# Substitutions in a minibinder against a DUF2829 domain-containing protein

The binder covered a surface of a DUF2829 domain-containing protein from Bacilli that ran from a polar helix and loop, across largely hydrophobic strands, to a second polar loop and helix. No binding was measured for this document, and every structure and outcome is a prediction.

Target sequence: MNFGQAIEQLKQGDKVARKGWNGKGMWLVLMPSLYLEEGKVNERTVKHIGRDTPLDCQPYIVMWTAEQKWQPGWLASQSDMLSEDWQVAGD

Starting binder, 68 residues: GLSEEEKRKLAEEQFERWLKEALEAYSKRNGLSFSEVKNSPRYRRMRRNLRAQADIFAKPFIFDDDDQ

Computed backbone of the complex, before any changes:
């Protein structure tokens, strides 16, 4: 599937990977947007944004690396975006 | 602040919102009703995966470090 189709799979909570990544155990997962109104965030977060500020988290993609690291903020290359070898990764 | 029960309810609400949004998008893209999707193996996978993501994403902003 192409990159746009991979993004739609990510929105369903699926893991996706390029065909070449399967042998390395690498995959992506999407963390959806999060909104917490004032008074609903924990004290750690309040220390940074203030008690009267809602938390409005943008979505982001996490990569599970070949070294088994949880890497928030995956950066797509143009090659990744233009590739058509995307697939749902197995568990 | 919020009680332990209130924090758990808030986290559950985030999961339910994500599940509803994913269900709506999938139904629209595939021309399926909610009932058709909910009666499919796809729905069970969707629930399981989004539950795990909600636990990873929402809990660090709702629970304090000592709420483990």
């Amino acid at each position: 599937m192409n990159f746009g189709q991979a993004i739609e799979q990510l929105k369903q909570g699926d893991k996706v990977a390029r065909k070449g990544w399967n042998g390395k155990g690498m995959w992506l997962v999407l963390m959806p947007s999060l909104y917490l109104e004032e008074g609903k965030v924990n004290e750690r977060t309040v220390k940074h944004i203030g008690r009267d500020t809602p938390l409005d988290c943008q979505p982001y993609i996490v990569m599970w690396t070949a070294e088994q690291k949880w890497q928030p903020g995956w950066l797509a290359s143009q090659s990744d975006m233009l590739s058509e070898d995307w697939q749902v990764a197995g568990d | 602040g919020l009680s332990e029960e209130e924090k758990r309810k808030l986290a559950e609400e985030q999961f339910e919102r994500w599940l509803k949004e994913a269900l709506e998008a999938y139904s629209k893209r595939n021309g399926l009703s909610f009932s058709e999707v909910k009666n499919s193996p796809r729905y069970r996978r969707m629930r399981r995966n989004l539950r795990a993501q909600a636990d990873i994403f929402a809990k660090p902003f709702i629970f304090d470090d000592d709420d483990q």

The binder engaged this surface mainly through its first and third helices and its C-terminal tail. Each trial applied substitutions to the parent sequence, meaning the best design up to that point, and was judged against it.

## Trial 1: glutamine 14 to tyrosine, phenylalanine 61 to isoleucine

In the binder's first helix, Gln14 lay against target Leu34 and Leu36. In its third, Phe61 touched target Leu34, Leu55 and Cys57 and shared a backbone hydrogen bond with Asn42. The variant was less likely to bind, by the model, and was dropped. It could not be placed reliably, so contacts offered no explanation.

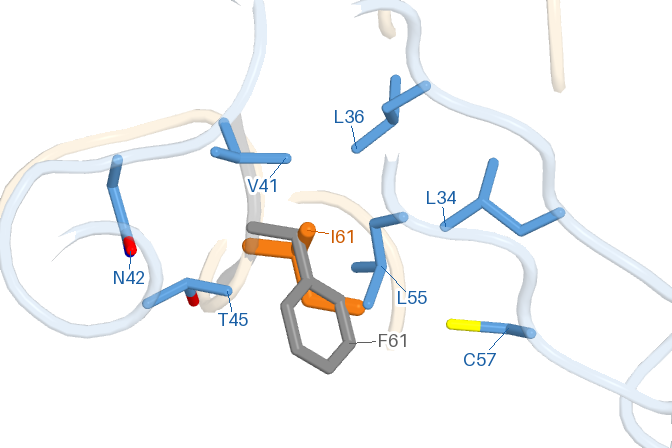
Phenylalanine 61 (gray, old) to isoleucine (orange, new), with target Leu34, Asn42 and Leu55 in blue. Dashes in these pictures mark polar contacts in a single prediction; the text goes by what most predictions agree on, which may be fewer bonds.

## Trial 2: arginine 29 to asparagine, glutamine 53 to alanine

Arg29, in the first helix, formed a salt bridge with target Glu8. Gln53, in the third, touched target Val29 and Met31 and hydrogen-bonded to the Leu30 backbone. The modelled interface improved, and both substitutions were kept. Asn29 only grazed target Glu8 and Gln12, while Ala53 retained Met31. A nonpolar residue may have suited that hydrophobic strand better.

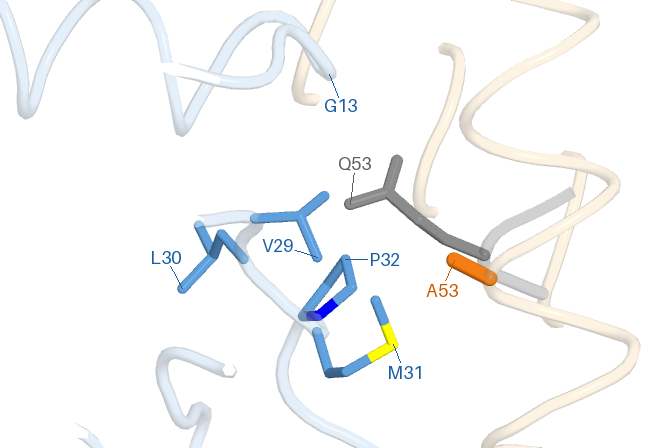
Glutamine 53 to alanine, beside target Val29, Leu30 and Met31.

## Trial 3: arginine 42 to lysine, phenylalanine 57 to methionine, proline 60 to leucine

Along the third helix, Arg42 paired with target Asp14, Phe57 touched target Met31, Leu34, Cys57 and Tyr60, and the Pro60 backbone bonded to target Asn42 and Arg44. By the model, this variant was far more likely to bind, and it became the parent sequence.

Lys42 kept the salt bridge and added hydrogen bonds to target Gln9 and Gln12, while Met57 touched only target Leu34. Leu60 preserved the backbone bonds, and binder Lys59 gained one to target Arg44. The added polar contacts or a backbone freed from proline may have helped, although neither was isolated.

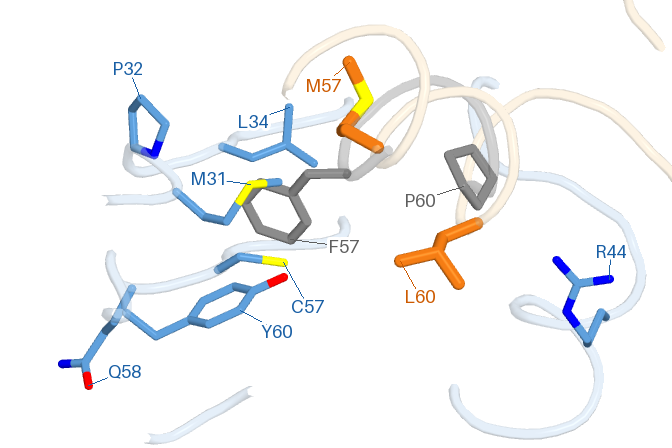
Phenylalanine 57 to methionine and proline 60 to leucine, near target Met31, Leu34 and Arg44.

## Trial 4: tryptophan 18 to isoleucine, asparagine 49 to tryptophan, lysine 59 to glutamine

Trp18 covered target Pro32 and Leu34 and bonded to the Ser33 backbone. Asn49 bonded to the target Gly13 backbone, and the Lys59 backbone to target Arg44. The modelled interface deteriorated. Ile18 kept only target Pro32, Trp49 spread onto target Val29, Met31 and Trp70, and Gln59 retained its bond. The new packing perhaps failed to repay the loss of the Trp18 ring.

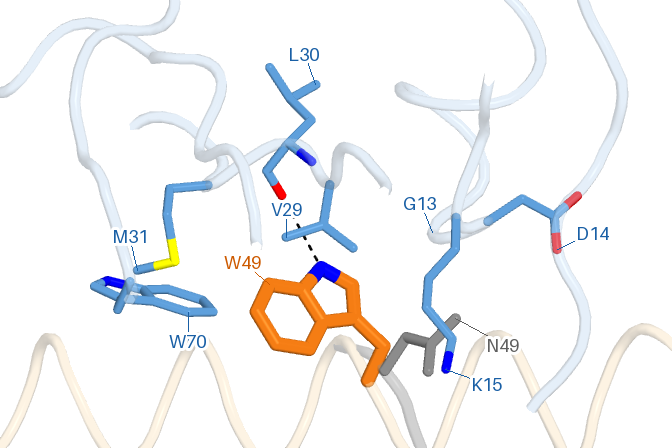
Asparagine 49 to tryptophan, among target Gly13, Val29, Met31 and Trp70.

## Trial 5: arginine 17 to asparagine, asparagine 49 to glutamine

Arg17 and Asn49 hydrogen-bonded to the target backbone at Ser33 and Gly13, respectively. The model rated binding less likely, and the parent sequence stood. Asn17 made no lasting contact, and Gln49 bonded to target Asp91 instead. Both original bonds plausibly depended on side-chain length.

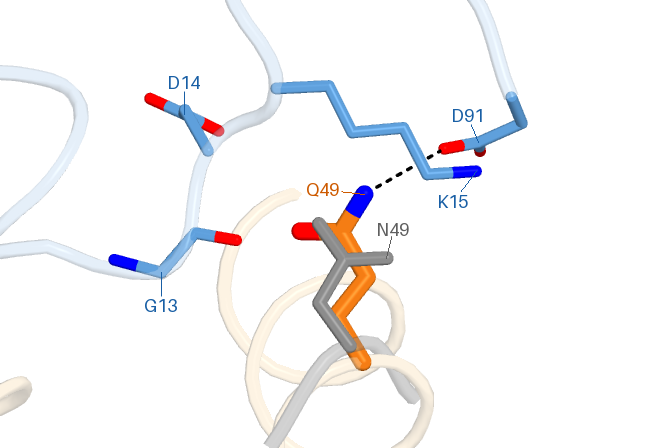
Asparagine 49 to glutamine, near target Gly13 and Asp91.

## Trial 6: alanine 22 to glutamate, tyrosine 26 to glutamate, phenylalanine 63 to asparagine

Ala22 and Tyr26, in the first helix, rested on target Gln12, while the backbone of tail residue Phe63 bonded to target Asn42. The modelled interface deteriorated sharply, leaving no dependable placement. Added negative charge near target Glu8 and Asp14 was one possible cause, and the removal of two aromatic rings another.

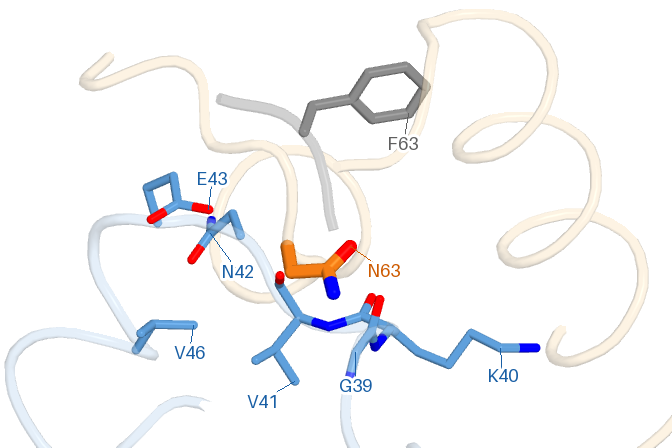
Phenylalanine 63 to asparagine, overlaid on the parent pose near target Lys40, Asn42 and Glu43.

## Trial 7: asparagine 49 to histidine, isoleucine 62 to tryptophan

Asn49 bonded to target Gly13, and Ile62, ending the third helix, touched target Leu36. Binding became far less likely, by the model, and the bound arrangement was uncertain. Either ring may have been too bulky for its site.

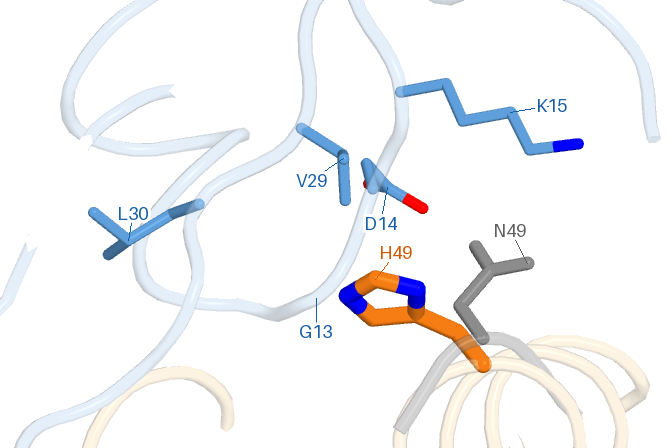
Asparagine 49 to histidine, beside target Gly13, Asp14 and Lys15.

## Trial 8: leucine 60 to glutamine, aspartate 65 to proline

The Leu60 backbone bonded to target Asn42 and Arg44, and Asp65 in the tail formed a salt bridge with that arginine. The modelled interface was about as good as before, and neither substitution was kept. Gln60 preserved the backbone bonds, but binder residues 59 and 65 lost their links to target Arg44, suggesting that those were dispensable here.

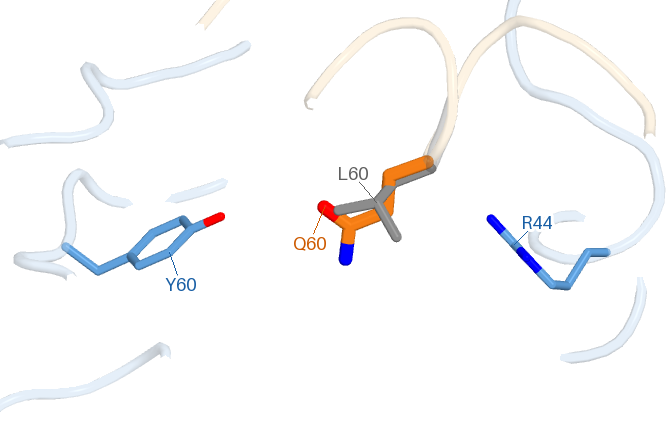
Leucine 60 to glutamine, near target Arg44 and Tyr60.

## Trial 9: leucine 2 to glutamine, arginine 48 to glutamine

Leu2, in the N-terminal loop, touched target Lys40, and Arg48, in the third helix, paired with target Asp91. The predicted likelihood of binding hardly moved, so the parent sequence remained. Gln2 added a hydrogen bond to the target Lys40 backbone, whereas Gln48 disengaged. These effects were probably small or offsetting.

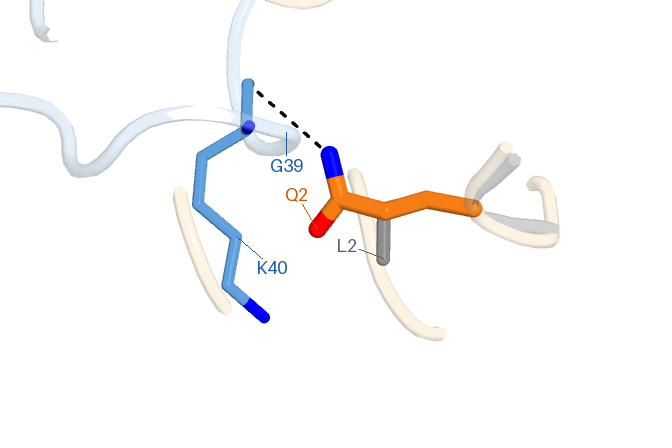
Leucine 2 to glutamine, beside target Gly39 and Lys40.

## Trial 10: methionine 46 to isoleucine, phenylalanine 61 to valine

Met46, in the third helix, met target Gln12, while Phe61 touched target Leu34 and Leu55 and bonded to Asn42. The modelled interface improved, and both substitutions were carried forward. Ile46 still met target Gln12, and Val61 lost only the target Leu34 contact. Compact side chains may have fitted better, but no new contact explained the gain.

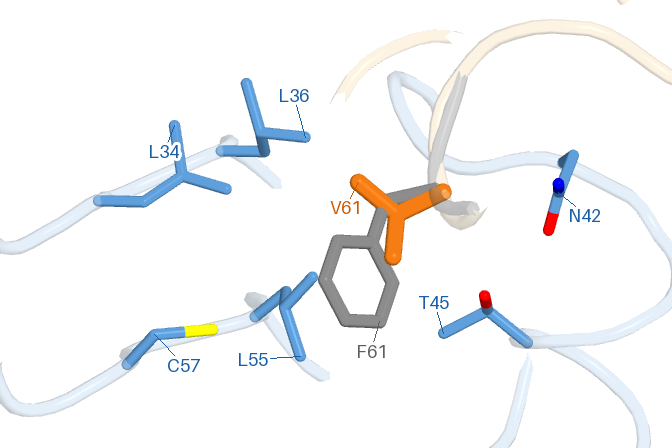
Phenylalanine 61 to valine, among target Leu34, Asn42 and Leu55.

## Trial 11: glutamine 14 to leucine, leucine 60 to serine

Gln14 spanned target Leu34 and Leu36, and the Leu60 backbone held target Asn42 and Arg44. The variant was far less likely to bind, by the model. Leu14 reached only target Leu34, and Ser60 had no stable partner. Binder Lys59 lost its bond to target Arg44, while Val61 and Ile62 gained backbone bonds to target Asn42, suggesting an unfavorable shift of the helix end.

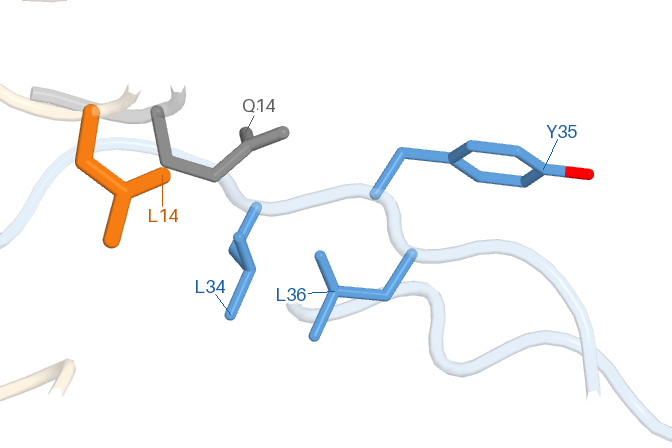
Glutamine 14 to leucine, against target Leu34, Tyr35 and Leu36.

## Trial 12: isoleucine 46 to valine, alanine 53 to leucine

Ile46 touched target Gln12, and Ala53 touched target Met31. Binding was more likely, by the model, making this the new parent sequence. Val46 added target Gly13, and Leu53 bridged target Val29, Met31 and Trp70. Leucine probably filled this hydrophobic patch more fully, though its contribution was not tested alone.

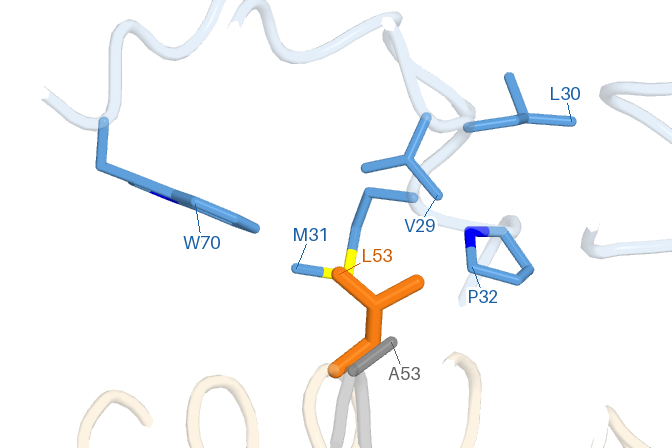
Alanine 53 to leucine, among target Val29, Met31 and Trp70.

## Trial 13: valine 46 to leucine, isoleucine 62 to serine

Val46 sat against target Gln12 and Gly13, and Ile62 against target Leu36. A large deterioration of the modelled interface followed, with no trustworthy pose. Serine may have removed useful hydrophobic packing, although a poor fit of Leu46 could not be excluded.

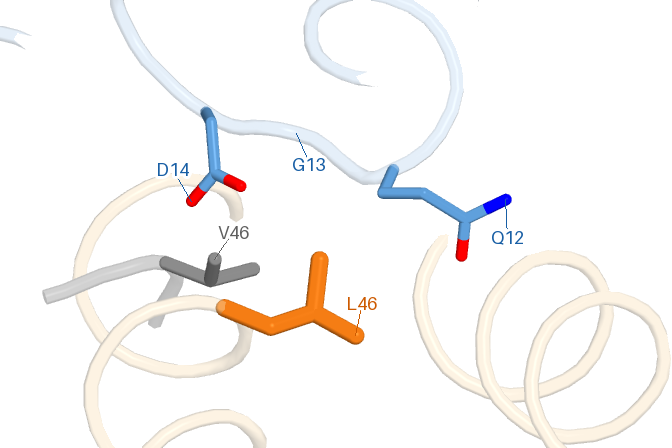
Valine 46 to leucine, beside target Gln12, Gly13 and Asp14.

## Trial 14: arginine 17 to lysine, alanine 22 to tyrosine, leucine 60 to phenylalanine

Arg17 brushed target Tyr35, Ala22 touched target Gln12, and the Leu60 backbone bonded to target Asn42 and Arg44. The model made this variant less likely to bind. Lys17 had no steady partner, while Tyr22 and Phe60 retained the earlier contacts. Binder Gln14, Tyr26 and Asn29 each lost an interaction, so the bulky tyrosine may have displaced the first helix.

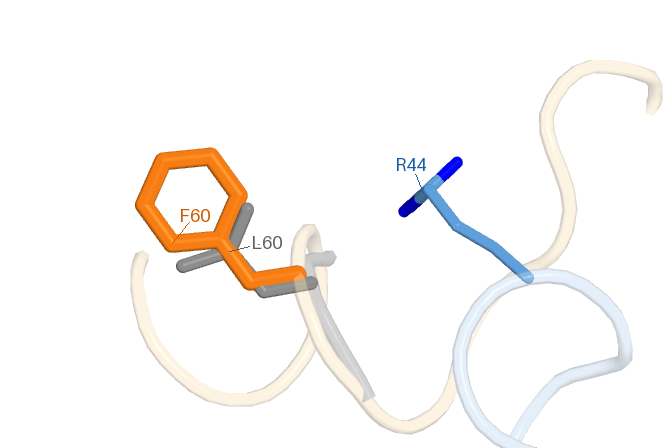
Leucine 60 to phenylalanine, near target Arg44.

## Trial 15: leucine 50 to threonine, leucine 60 to tryptophan

Leu50 skimmed target Gly13 and Pro32, while Leu60 engaged target Asn42 and Arg44 through its backbone. The modelled interface held roughly level, and the parent sequence was retained. Thr50 made no persistent contact, and Trp60 kept the bonds while reaching target Trp70 and Pro72. That extra packing brought no evident net benefit.

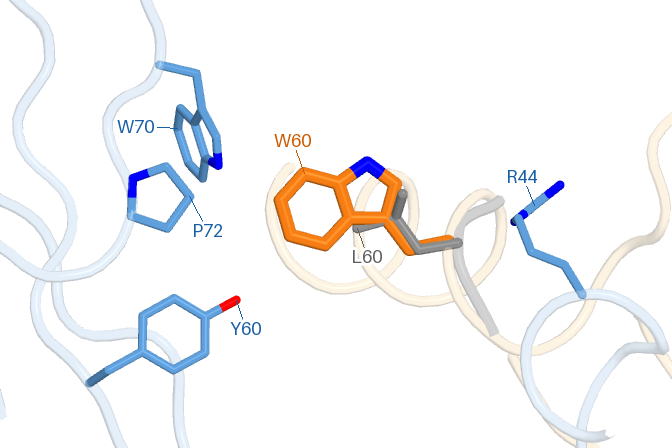
Leucine 60 to tryptophan, near target Arg44, Trp70 and Pro72.

## Trial 16: leucine 53 to glutamine, leucine 60 to proline, valine 61 to leucine

Leu53 covered target Val29, Met31 and Trp70. Leu60 and Val61 made backbone bonds to target Asn42, and also contacted target Arg44 and Leu55, respectively. The modelled interface deteriorated. Pro60 and Leu61 preserved those contacts, whereas Gln53 traded target Val29 and Trp70 for a hydrogen bond to the Leu30 backbone. Reduced hydrophobic coverage was a plausible cause.

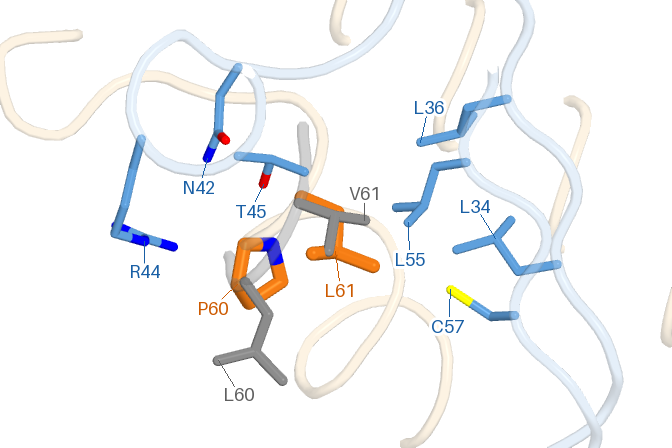
Valine 61 to leucine and leucine 60 to proline, near target Asn42, Arg44 and Leu55.

## The resulting design and the target's preferences

The best design came from trial 12 and was far more likely to bind, by the model, than the starting binder. It differed in carrying Asn29, Lys42, Val46, Leu53, Met57, Leu60 and Val61.

Final sequence: GLSEEEKRKLAEEQFERWLKEALEAYSKNNGLSFSEVKNSPKYRRVRRNLRALADIMAKLVIFDDDDQ

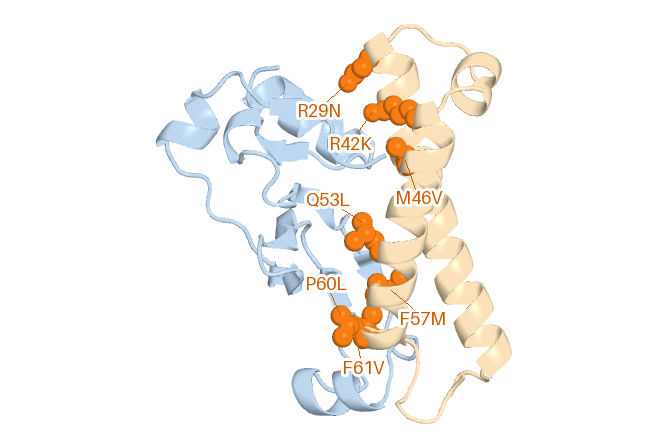
The whole final complex, with the target pale blue, the binder pale orange and side chains that differ from the start as orange spheres.

Because substitutions always came in groups, preferences at single positions remained inferences. Over the target's strands, the predictions favored binder Leu53 on the Val29, Met31 and Trp70 patch, binder Trp18 across Pro32 and Leu34, and binder Gln14 and Ile62 against Leu36. Around target Gln12 to Asp14, they favored a binder with lysine at 42, compact side chains at 22 and 46, and asparagine at 49 to bond with the backbone.

Target Asn42 and Arg44 were held largely by the backbone of binder residues 59 to 63, with valine favored at 61 and several side chains tolerated at 60. Salt bridges from binder residues 29, 48 and 65 appeared expendable. The predictions disfavored variants with larger residues at 49, glutamates at 22 and 26, tryptophan or serine at 62, or a shifted end of the third helix.